# Designing a minibinder against an anti-anti-sigma factor

The target is an anti-anti-sigma factor from Prauserella marina, possibly a single domain of it: METLVRGRGMFSITVAHTSTGCALVTVVGEIDAGSMIELGPELERLPDGVSTAVVVDLSRVPYCSCSGVGMFVELLSRTRHDGVPLALVIGTHAVRRAFEVLDVSRLFAIRDDHTSALSAVRMAA

The starting design is a 91-residue minibinder: GPTRAELRAMIASDKLELRIAIDLHEYLVAAATKHIREFARKRATGEADKQTPEEIALEIEVILALLEMVRGFKAKIPRVRRRIRRRKGLL

Co-folded model of the target and the binder:
């Protein structure tokens, strides 16, 4: 169980490790310039050197700025370097559209829930 | 300091980092180029006259965000190359 990082209002980020060694990052609230101050350092710690995969659960994120999408492209670069599979859980049309309009959605394994995301990174391992 | 075997492993890792940065840079340049060409096409054909200010602002925001990503990976490439040269010099 990892430390809950609290931002202003409804923003939170948690990191948990599954029994199979996956880092599951859960983000709640809007990803914007304010919350990126808190989210950025947590994403920069990933991959953590011990996790076999990374899943970022954005299913409770109702908005992600274009700059916010850029943080996940940087995470993709790091996880590819370490040979660690990455999947994103995206639950809202707004966030899915942000990745699509930036033409970066096809770079990621995107799933509707964390169960299918965990399955996807297990298959890729 | 590191052994010769450790230096070789570090250099191999640096080369992988370089390859990934180059590949992502090329992908993002292609994406940005596509959006810039579409933006320009709409102006040349008059289609832009049908767009709302909000639609135009979004197109610009997308282009700027892609270019910022391009700048980031473009800047990484020479840094990683210099690190490779430094580490090769220690062998």
């Amino acid at each position: 169980m990892e430390t809950l990082v609290r931002g202003r209002g409804m923003f939170s980020i948690t990191v948990a490790h599954t029994s199979t060694g996956c880092a599951l990052v859960t983000v709640v609230g809007e990803i914007d310039a304010g919350s990126m101050i808190e989210l950025g350092p947590e994403l920069e710690r990933l991959p953590d050197g011990v996790s076999t995969a990374v899943v970022v659960d954005l299913s409770r994120v109702p908005y992600c700025s274009c700059s916010g999408v850029g943080m996940f492209v940087e995470l993709l670069s790091r996880t590819r370097h370490d040979g660690v599979p990455l999947a994103l859980v995206i639950g809202t049309h707004a966030v899915r559209r942000a990745f699509e309009v930036l033409d970066v959605s096809r770079l990621f394994a995107i799933r509707d829930d964390h169960t299918s995301a965990l399955s996807a990174v297990r298959m890729a391992a | 300091g590191p052994t010769r075997a450790e230096l070789r492993a570090m250099i191999a890792s640096d080369k992988l980092e370089l390859r990934i940065a180059i590949d992502l840079h090329e992908y993002l340049v292609a994406a940005a180029t596509k959006h810039i060409r579409e933006f320009a096409r709409k102006r040349a054909t008059g289609e832009a006259d049908k767009q709302t200010p909000e639609e135009i602002a979004l197109e610009i925001e997308v282009i700027l965000a892609l270019l910022e990503m391009v700048r980031g990976f473009k800047a990484k490439i020479p840094r990683v190359r210099r690190r490779i040269r430094r580490r090769k010099g220690l062998l």

The site is mostly helical. One stretch of the target runs from Cys66 through Gly70, Val73, Glu74 and Ser77 to Arg80 and His81. Another presents Val101, Leu102, Arg106 and Leu107, with Asp103 in a loop. The binder meets them with two helices.

All complexes here are models, so every binding outcome is a prediction rather than a measurement. Each design is built from, and compared with, the best so far, called the incumbent.

## Tyr27→Val and His35→Arg

Computed binding goes down sharply. The binder's Tyr27 hydrogen-bonds to the backbone of target Asp103 and lies against Arg106 and Leu107, whereas valine reaches only Leu107. Arg35 keeps the histidine's bond to the target's Val101 backbone and adds one to the Glu100 backbone, so the lost tyrosine contacts are the likelier cause.

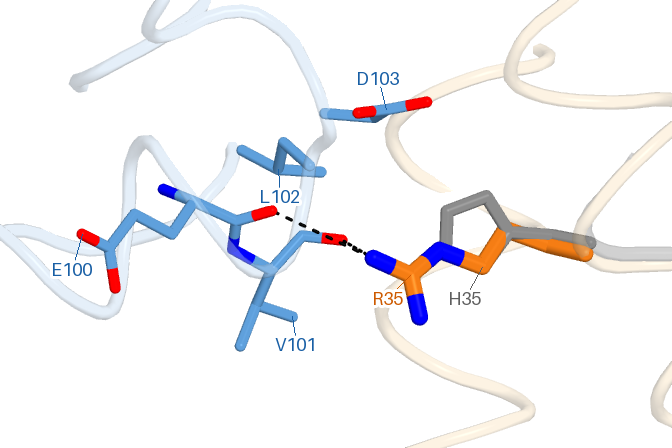
His35→Arg near target residues Glu100 to Asp103, with the old side chain gray, the new one orange and the target's residues blue. Dashes in these pictures mark polar contacts in a single prediction; a bond that most other predictions lack is treated as absent in the text.

## Tyr27→Trp and Leu28→Tyr

The predicted effect is strongly negative. The model finds no reliable placement for the binder, so new contacts cannot be read. Leu28 only grazes target Val73 and Val104, and enlarging it together with its neighbor may crowd the interface.

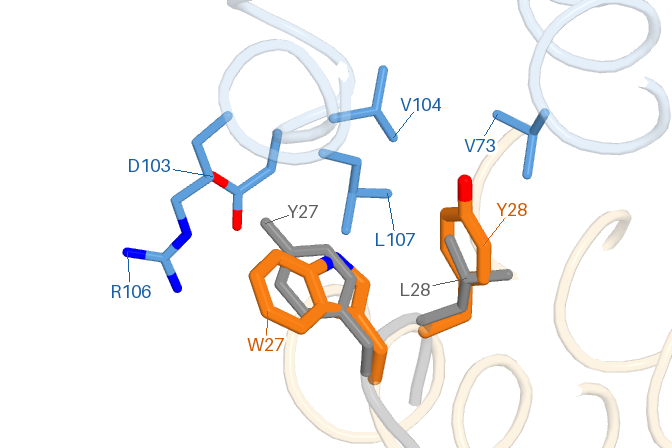
Tyr27→Trp and Leu28→Tyr with target Val73, Asp103, Val104, Arg106 and Leu107.

## Ile20→Val and Phe73→Met

This pair is predicted to be very damaging, and the docking becomes uncertain. In the incumbent, Ile20 covers target Ser77, Arg80 and His81, while Phe73 covers target Val73, Glu74 and Ser77. A shorter branch and a flexible chain in place of a ring plausibly fill this surface less well.

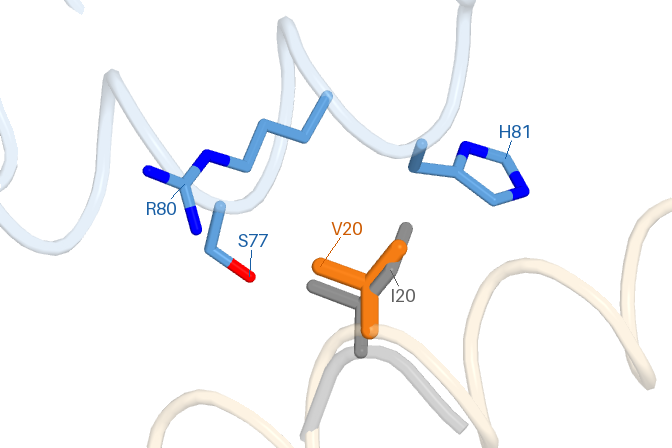
Ile20→Val with target Ser77, Arg80 and His81.

## Ala65→Phe and Phe73→Tyr

Computed binding falls a long way. Ala65 touches only target Cys66, but phenylalanine spreads to Ser67, Gly70 and Leu102, and the binder's Met69 loses the latter two. Tyr73 trades nonpolar contacts for a hydrogen bond to target Glu74, whose salt bridge with binder Lys76 disappears. The new contacts seem to displace better ones.

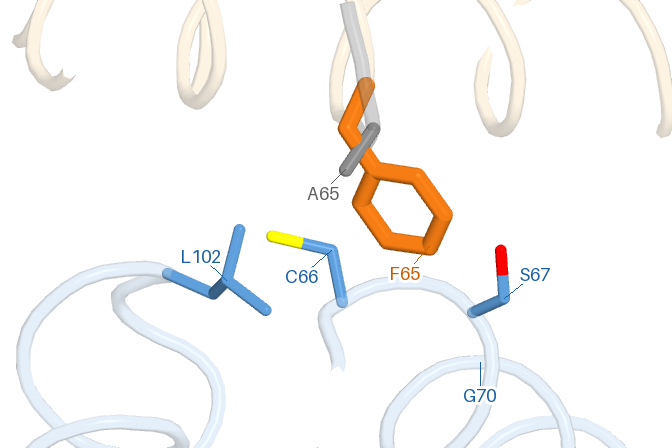
Ala65→Phe with target Cys66, Ser67, Gly70 and Leu102.

## Tyr27→Phe and Ala31→Tyr

The prediction is strongly negative, with no dependable binding geometry. Phenylalanine lacks the hydroxyl that bonds to the target's Asp103 backbone, and Tyr31 puts a large ring where alanine just brushes that residue. Either could be responsible.

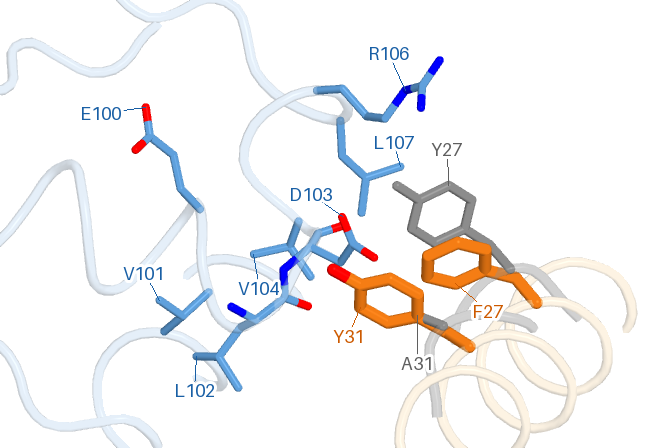
Tyr27→Phe and Ala31→Tyr, laid onto the earlier design's pose, with target residues Glu100 to Val104, Arg106 and Leu107.

## Pro53→Glu and Leu58→Phe

Computed binding goes up, and this design becomes the incumbent. Leu58 has no lasting contact with the target, but phenylalanine reaches Val101, a suitable nonpolar partner. Position 53 stays off the interface, though removing proline could steady the second helix. The two contributions cannot be separated.

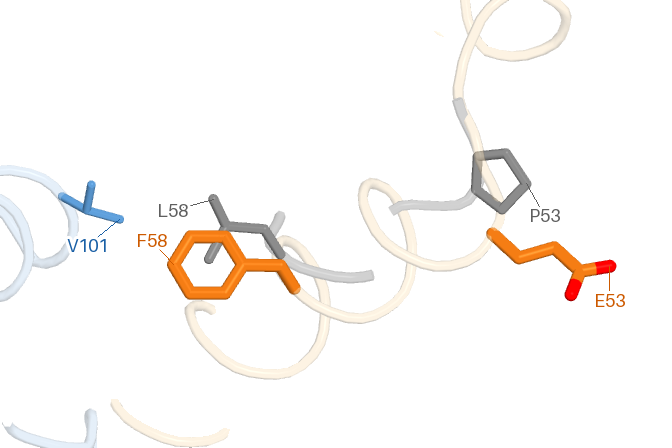
Leu58→Phe and Pro53→Glu with target Val101.

## Gly72→Arg

This mutation is predicted to be advantageous and is carried forward. Glycine offers the target nothing here, while arginine forms a salt bridge with Glu74. The charge pairing probably explains the gain, perhaps helped by arginine's greater preference for helices.

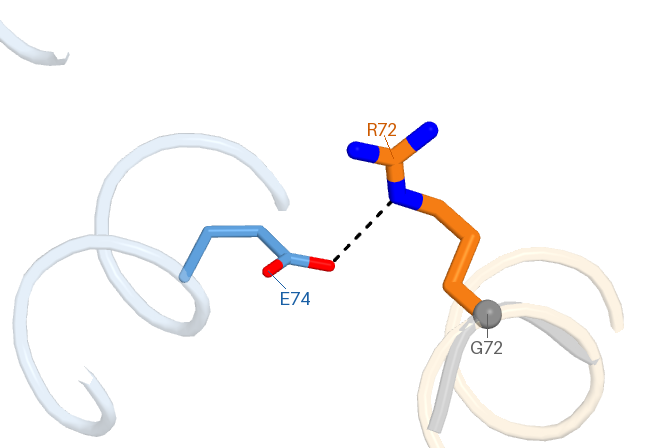
Gly72→Arg with target Glu74.

## Ala12→Pro and Arg82→Ile

The predicted effect is heavily negative. Neither position contacts the target, before or after. However, the binder's Ser13 and Leu16 lose their hold on target His81, although Glu17 gains a hydrogen bond to it. Proline cannot donate a backbone hydrogen bond and may distort the first helix.

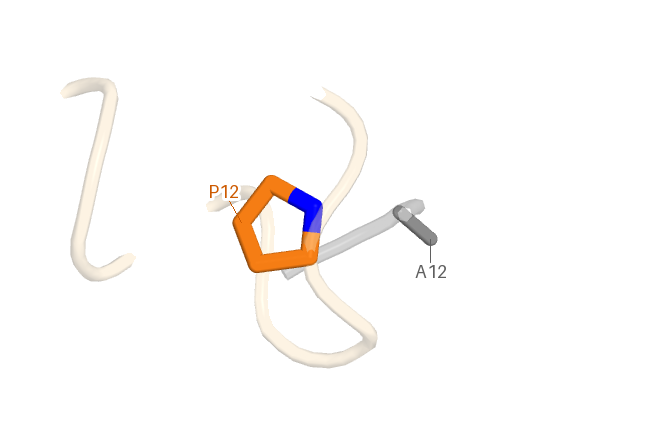
Ala12→Pro, with the old binder laid onto the new pose and no target residue close enough to draw.

## His35→Tyr and Leu66→Trp

Computed binding drops steeply. In the incumbent, His35 hydrogen-bonds to target Asp103 and the Val101 backbone, while tyrosine merely skims Val101. Trp66 keeps the leucine's contact with target Leu102 and bonds to its backbone, but the salt bridges of binder Lys34 and Arg72 vanish. The larger rings may shift the binder away from its polar partners.

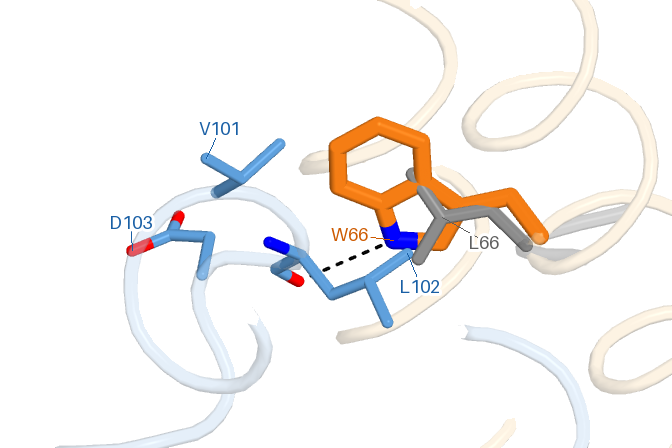
Leu66→Trp with target Val101, Leu102 and Asp103.

## Leu16→Ala and Leu66→Thr

Together these are predicted to be highly damaging. Ala16 no longer reaches target His81, and Thr66 hardly meets target Leu102. The binder's His35 also loses its bond to Asp103. Shortening both leucines probably leaves too little nonpolar surface buried.

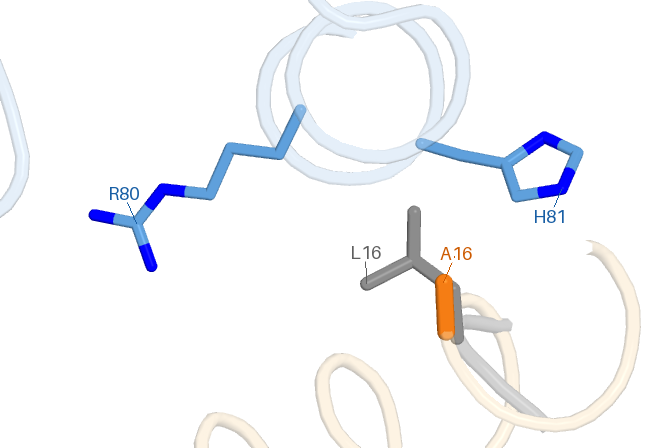
Leu16→Ala with target Arg80 and His81.

## Ala65→Val

Computed binding goes down by a large margin. Valine keeps the contact with target Cys66 and adds Leu102, while binder Glu61 loses Cys66 and Phe58 gains it. Since phenylalanine here also appears in a much poorer design, the space probably suits only a small residue. Valine's modest helix preference may add to the cost.

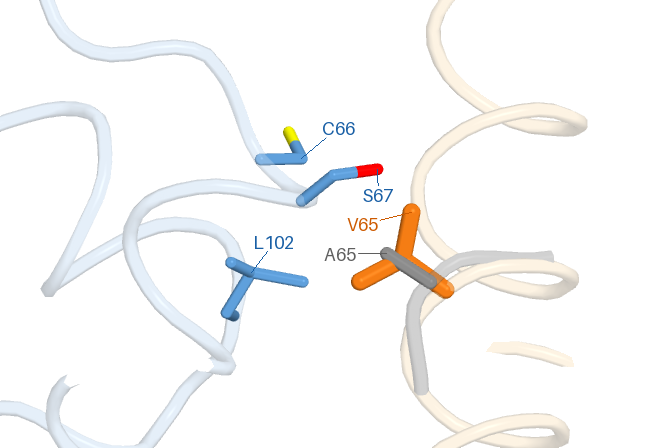
Ala65→Val with target Cys66, Ser67 and Leu102.

## Glu17→His and Lys34→Glu

The predicted effect is strongly negative. His17 rests against target His81 much as glutamate does. Glu34, however, gives up the lysine's salt bridge with target Asp103 and brings a like charge to that region, making it the stronger suspect.

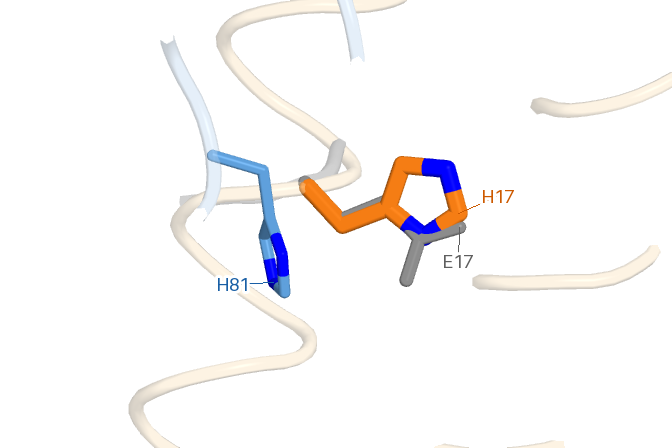
Glu17→His with target His81.

## Tyr27→Thr and Lys34→Leu

Again computed binding is far lower. Threonine retains only target Leu107, losing the tyrosine's contacts and hydrogen bonds with Asp103 and Arg106. Leucine cannot replace the salt bridge to Asp103, so both mutations withdraw partners from the same loop residue.

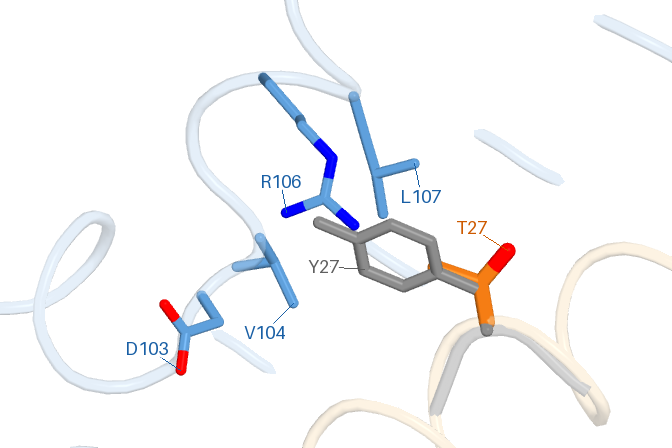
Tyr27→Thr with target Asp103, Val104, Arg106 and Leu107.

## Ala12→Pro

On its own, this mutation is predicted to be damaging, though less so than with Arg82→Ile. Position 12 still makes no steady target contact, and the contacts do not explain the loss. Helix strain remains plausible, and the comparison suggests that Ile82 carries a further cost.

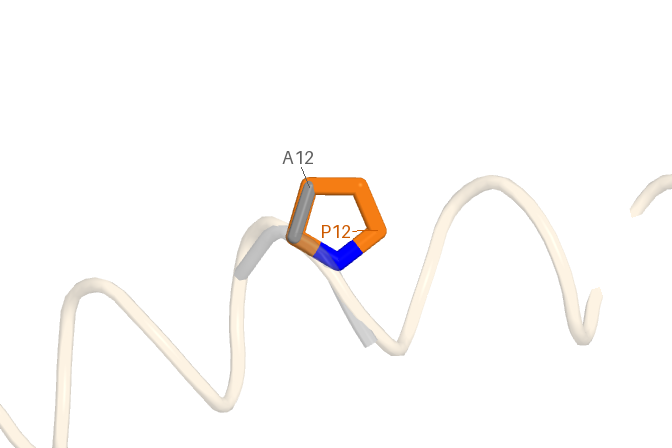
Ala12→Pro, with no target residue near enough to draw.

## Arg43→Gln and Pro78→Ala

The predicted effect is positive, giving a new incumbent. Both positions lie away from the target. Binder Lys76 switches from a salt bridge with Glu74 to a hydrogen bond with Ser77, which Ile20 stops touching. These shifts do not obviously explain the gain. Replacing proline may regularize the second helix, but neither mutation is tested alone.

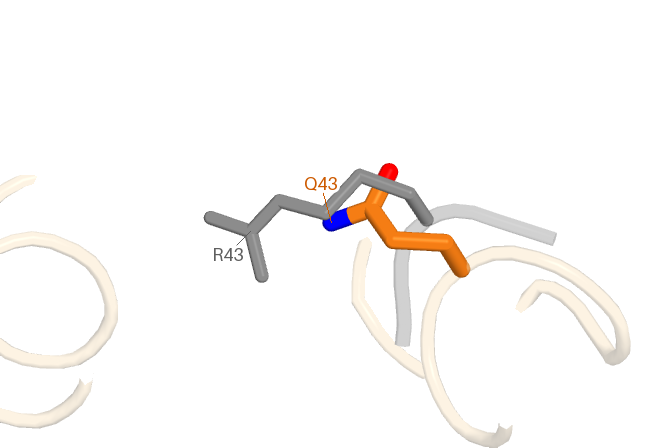
Arg43→Gln, with no target residue close enough to show.

## Val62→Thr

This mutation is predicted to be tolerated, with computed binding about level, and the incumbent stays. Threonine keeps the contact with target Val101 but loses Leu102, while binder Leu24 picks up Leu107. Its valine-like shape may be enough here.

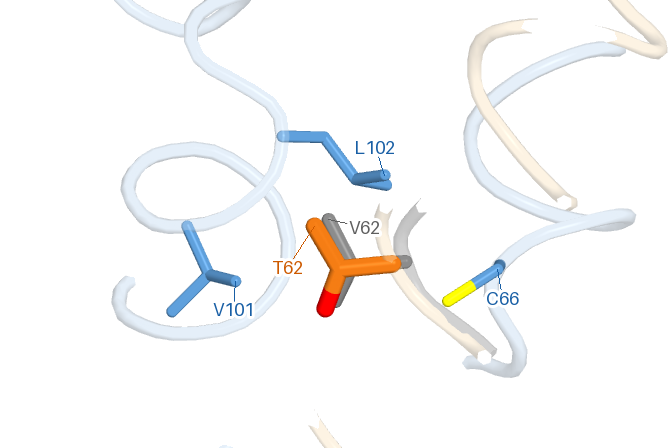
Val62→Thr with target Cys66, Val101 and Leu102.

## Ser13→Asp and Val62→Ile

Computed binding goes down. Asp13 still hydrogen-bonds to target His81, but the backbone bond seen with serine is gone. Ile62 touches the same Val101 and Leu102 as valine. The altered His81 contact or the extra bulk could account for the decline.

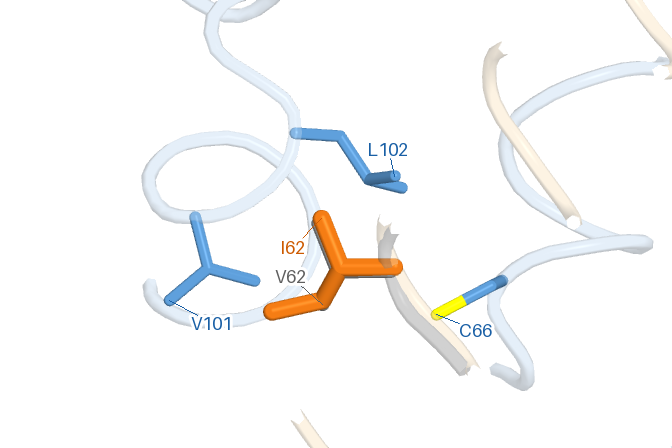
Val62→Ile with target Cys66, Val101 and Leu102.

## Leu16→Gly and Ala31→Arg

This pair is predicted to be severely damaging. Glycine all but abandons target His81 and tends to loosen helices. Where alanine lightly touches target Leu102 and Asp103, Arg31 presses against Asp103 but approaches Arg106, whose positive charge should repel it.

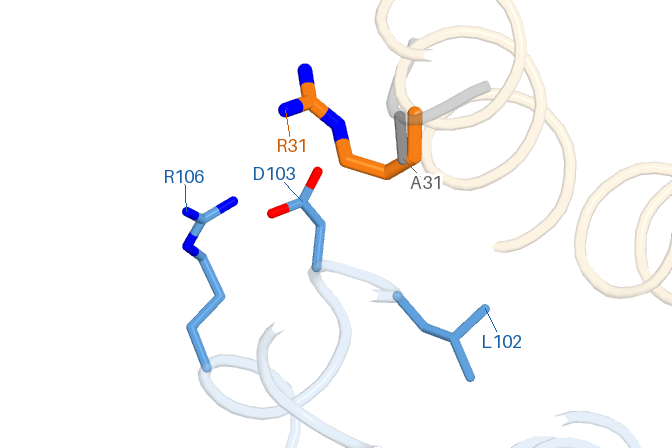
Ala31→Arg with target Leu102, Asp103 and Arg106.

## Leu24→Glu

The predicted effect is large and negative. Leucine sits against target Ser77, whereas glutamate hydrogen-bonds to target Ser65 and Ser67 with the binder in a different pose. The original arrangement probably cannot accommodate a buried charge here.

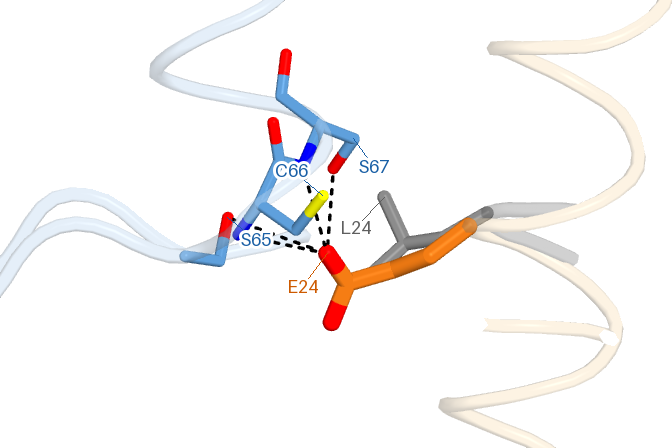
Leu24→Glu, with the old binder laid onto the new pose, near target Ser65, Cys66 and Ser67.

## The final design

The best design carries Arg43→Gln, Pro53→Glu, Leu58→Phe, Gly72→Arg and Pro78→Ala. Its computed binding is far above that of the start, and its interface is modeled with confidence.

Final sequence: GPTRAELRAMIASDKLELRIAIDLHEYLVAAATKHIREFARKQATGEADKQTEEEIAFEIEVILALLEMVRRFKAKIARVRRRIRRRKGLL

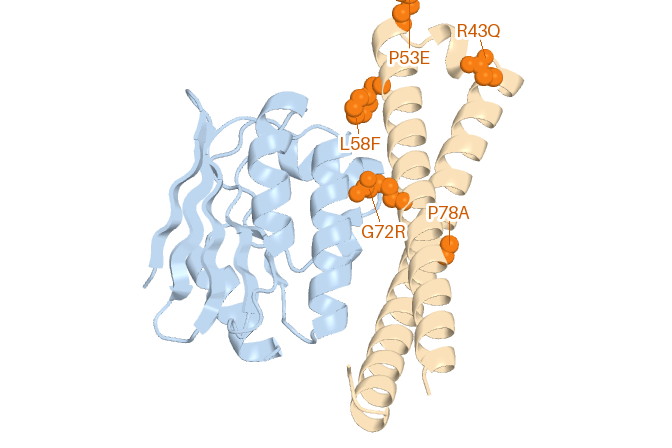
The final complex, with the target pale blue, the binder pale orange and side chains that differ from the start as orange spheres.

## What this target wants from a binder

The predictions favor nonpolar coverage of both target stretches. Binder Leu16, Ile20, Leu24, Met69 and Phe73 cover the helix from Gly70 to His81, while Phe58, Val62 and Leu66 cover Val101 and Leu102. Position 62 also accepts threonine, and position 65, facing Cys66, does best as alanine.

They also favor specific polar partners: Tyr27, Lys34 and His35 around target Asp103, Arg72 opposite Glu74, and Ser13 beside His81. Support for Arg72 is the most direct, since the others change only in pairs.

The models argue against proline at binder position 12, glutamate at 24 and extra bulk at 65. Less directly, they discourage large residues at 31, shortening the interface leucines, and setting like charges near target Asp103 or Arg106. A new contact is not reliably a gain, particularly when it displaces an existing one.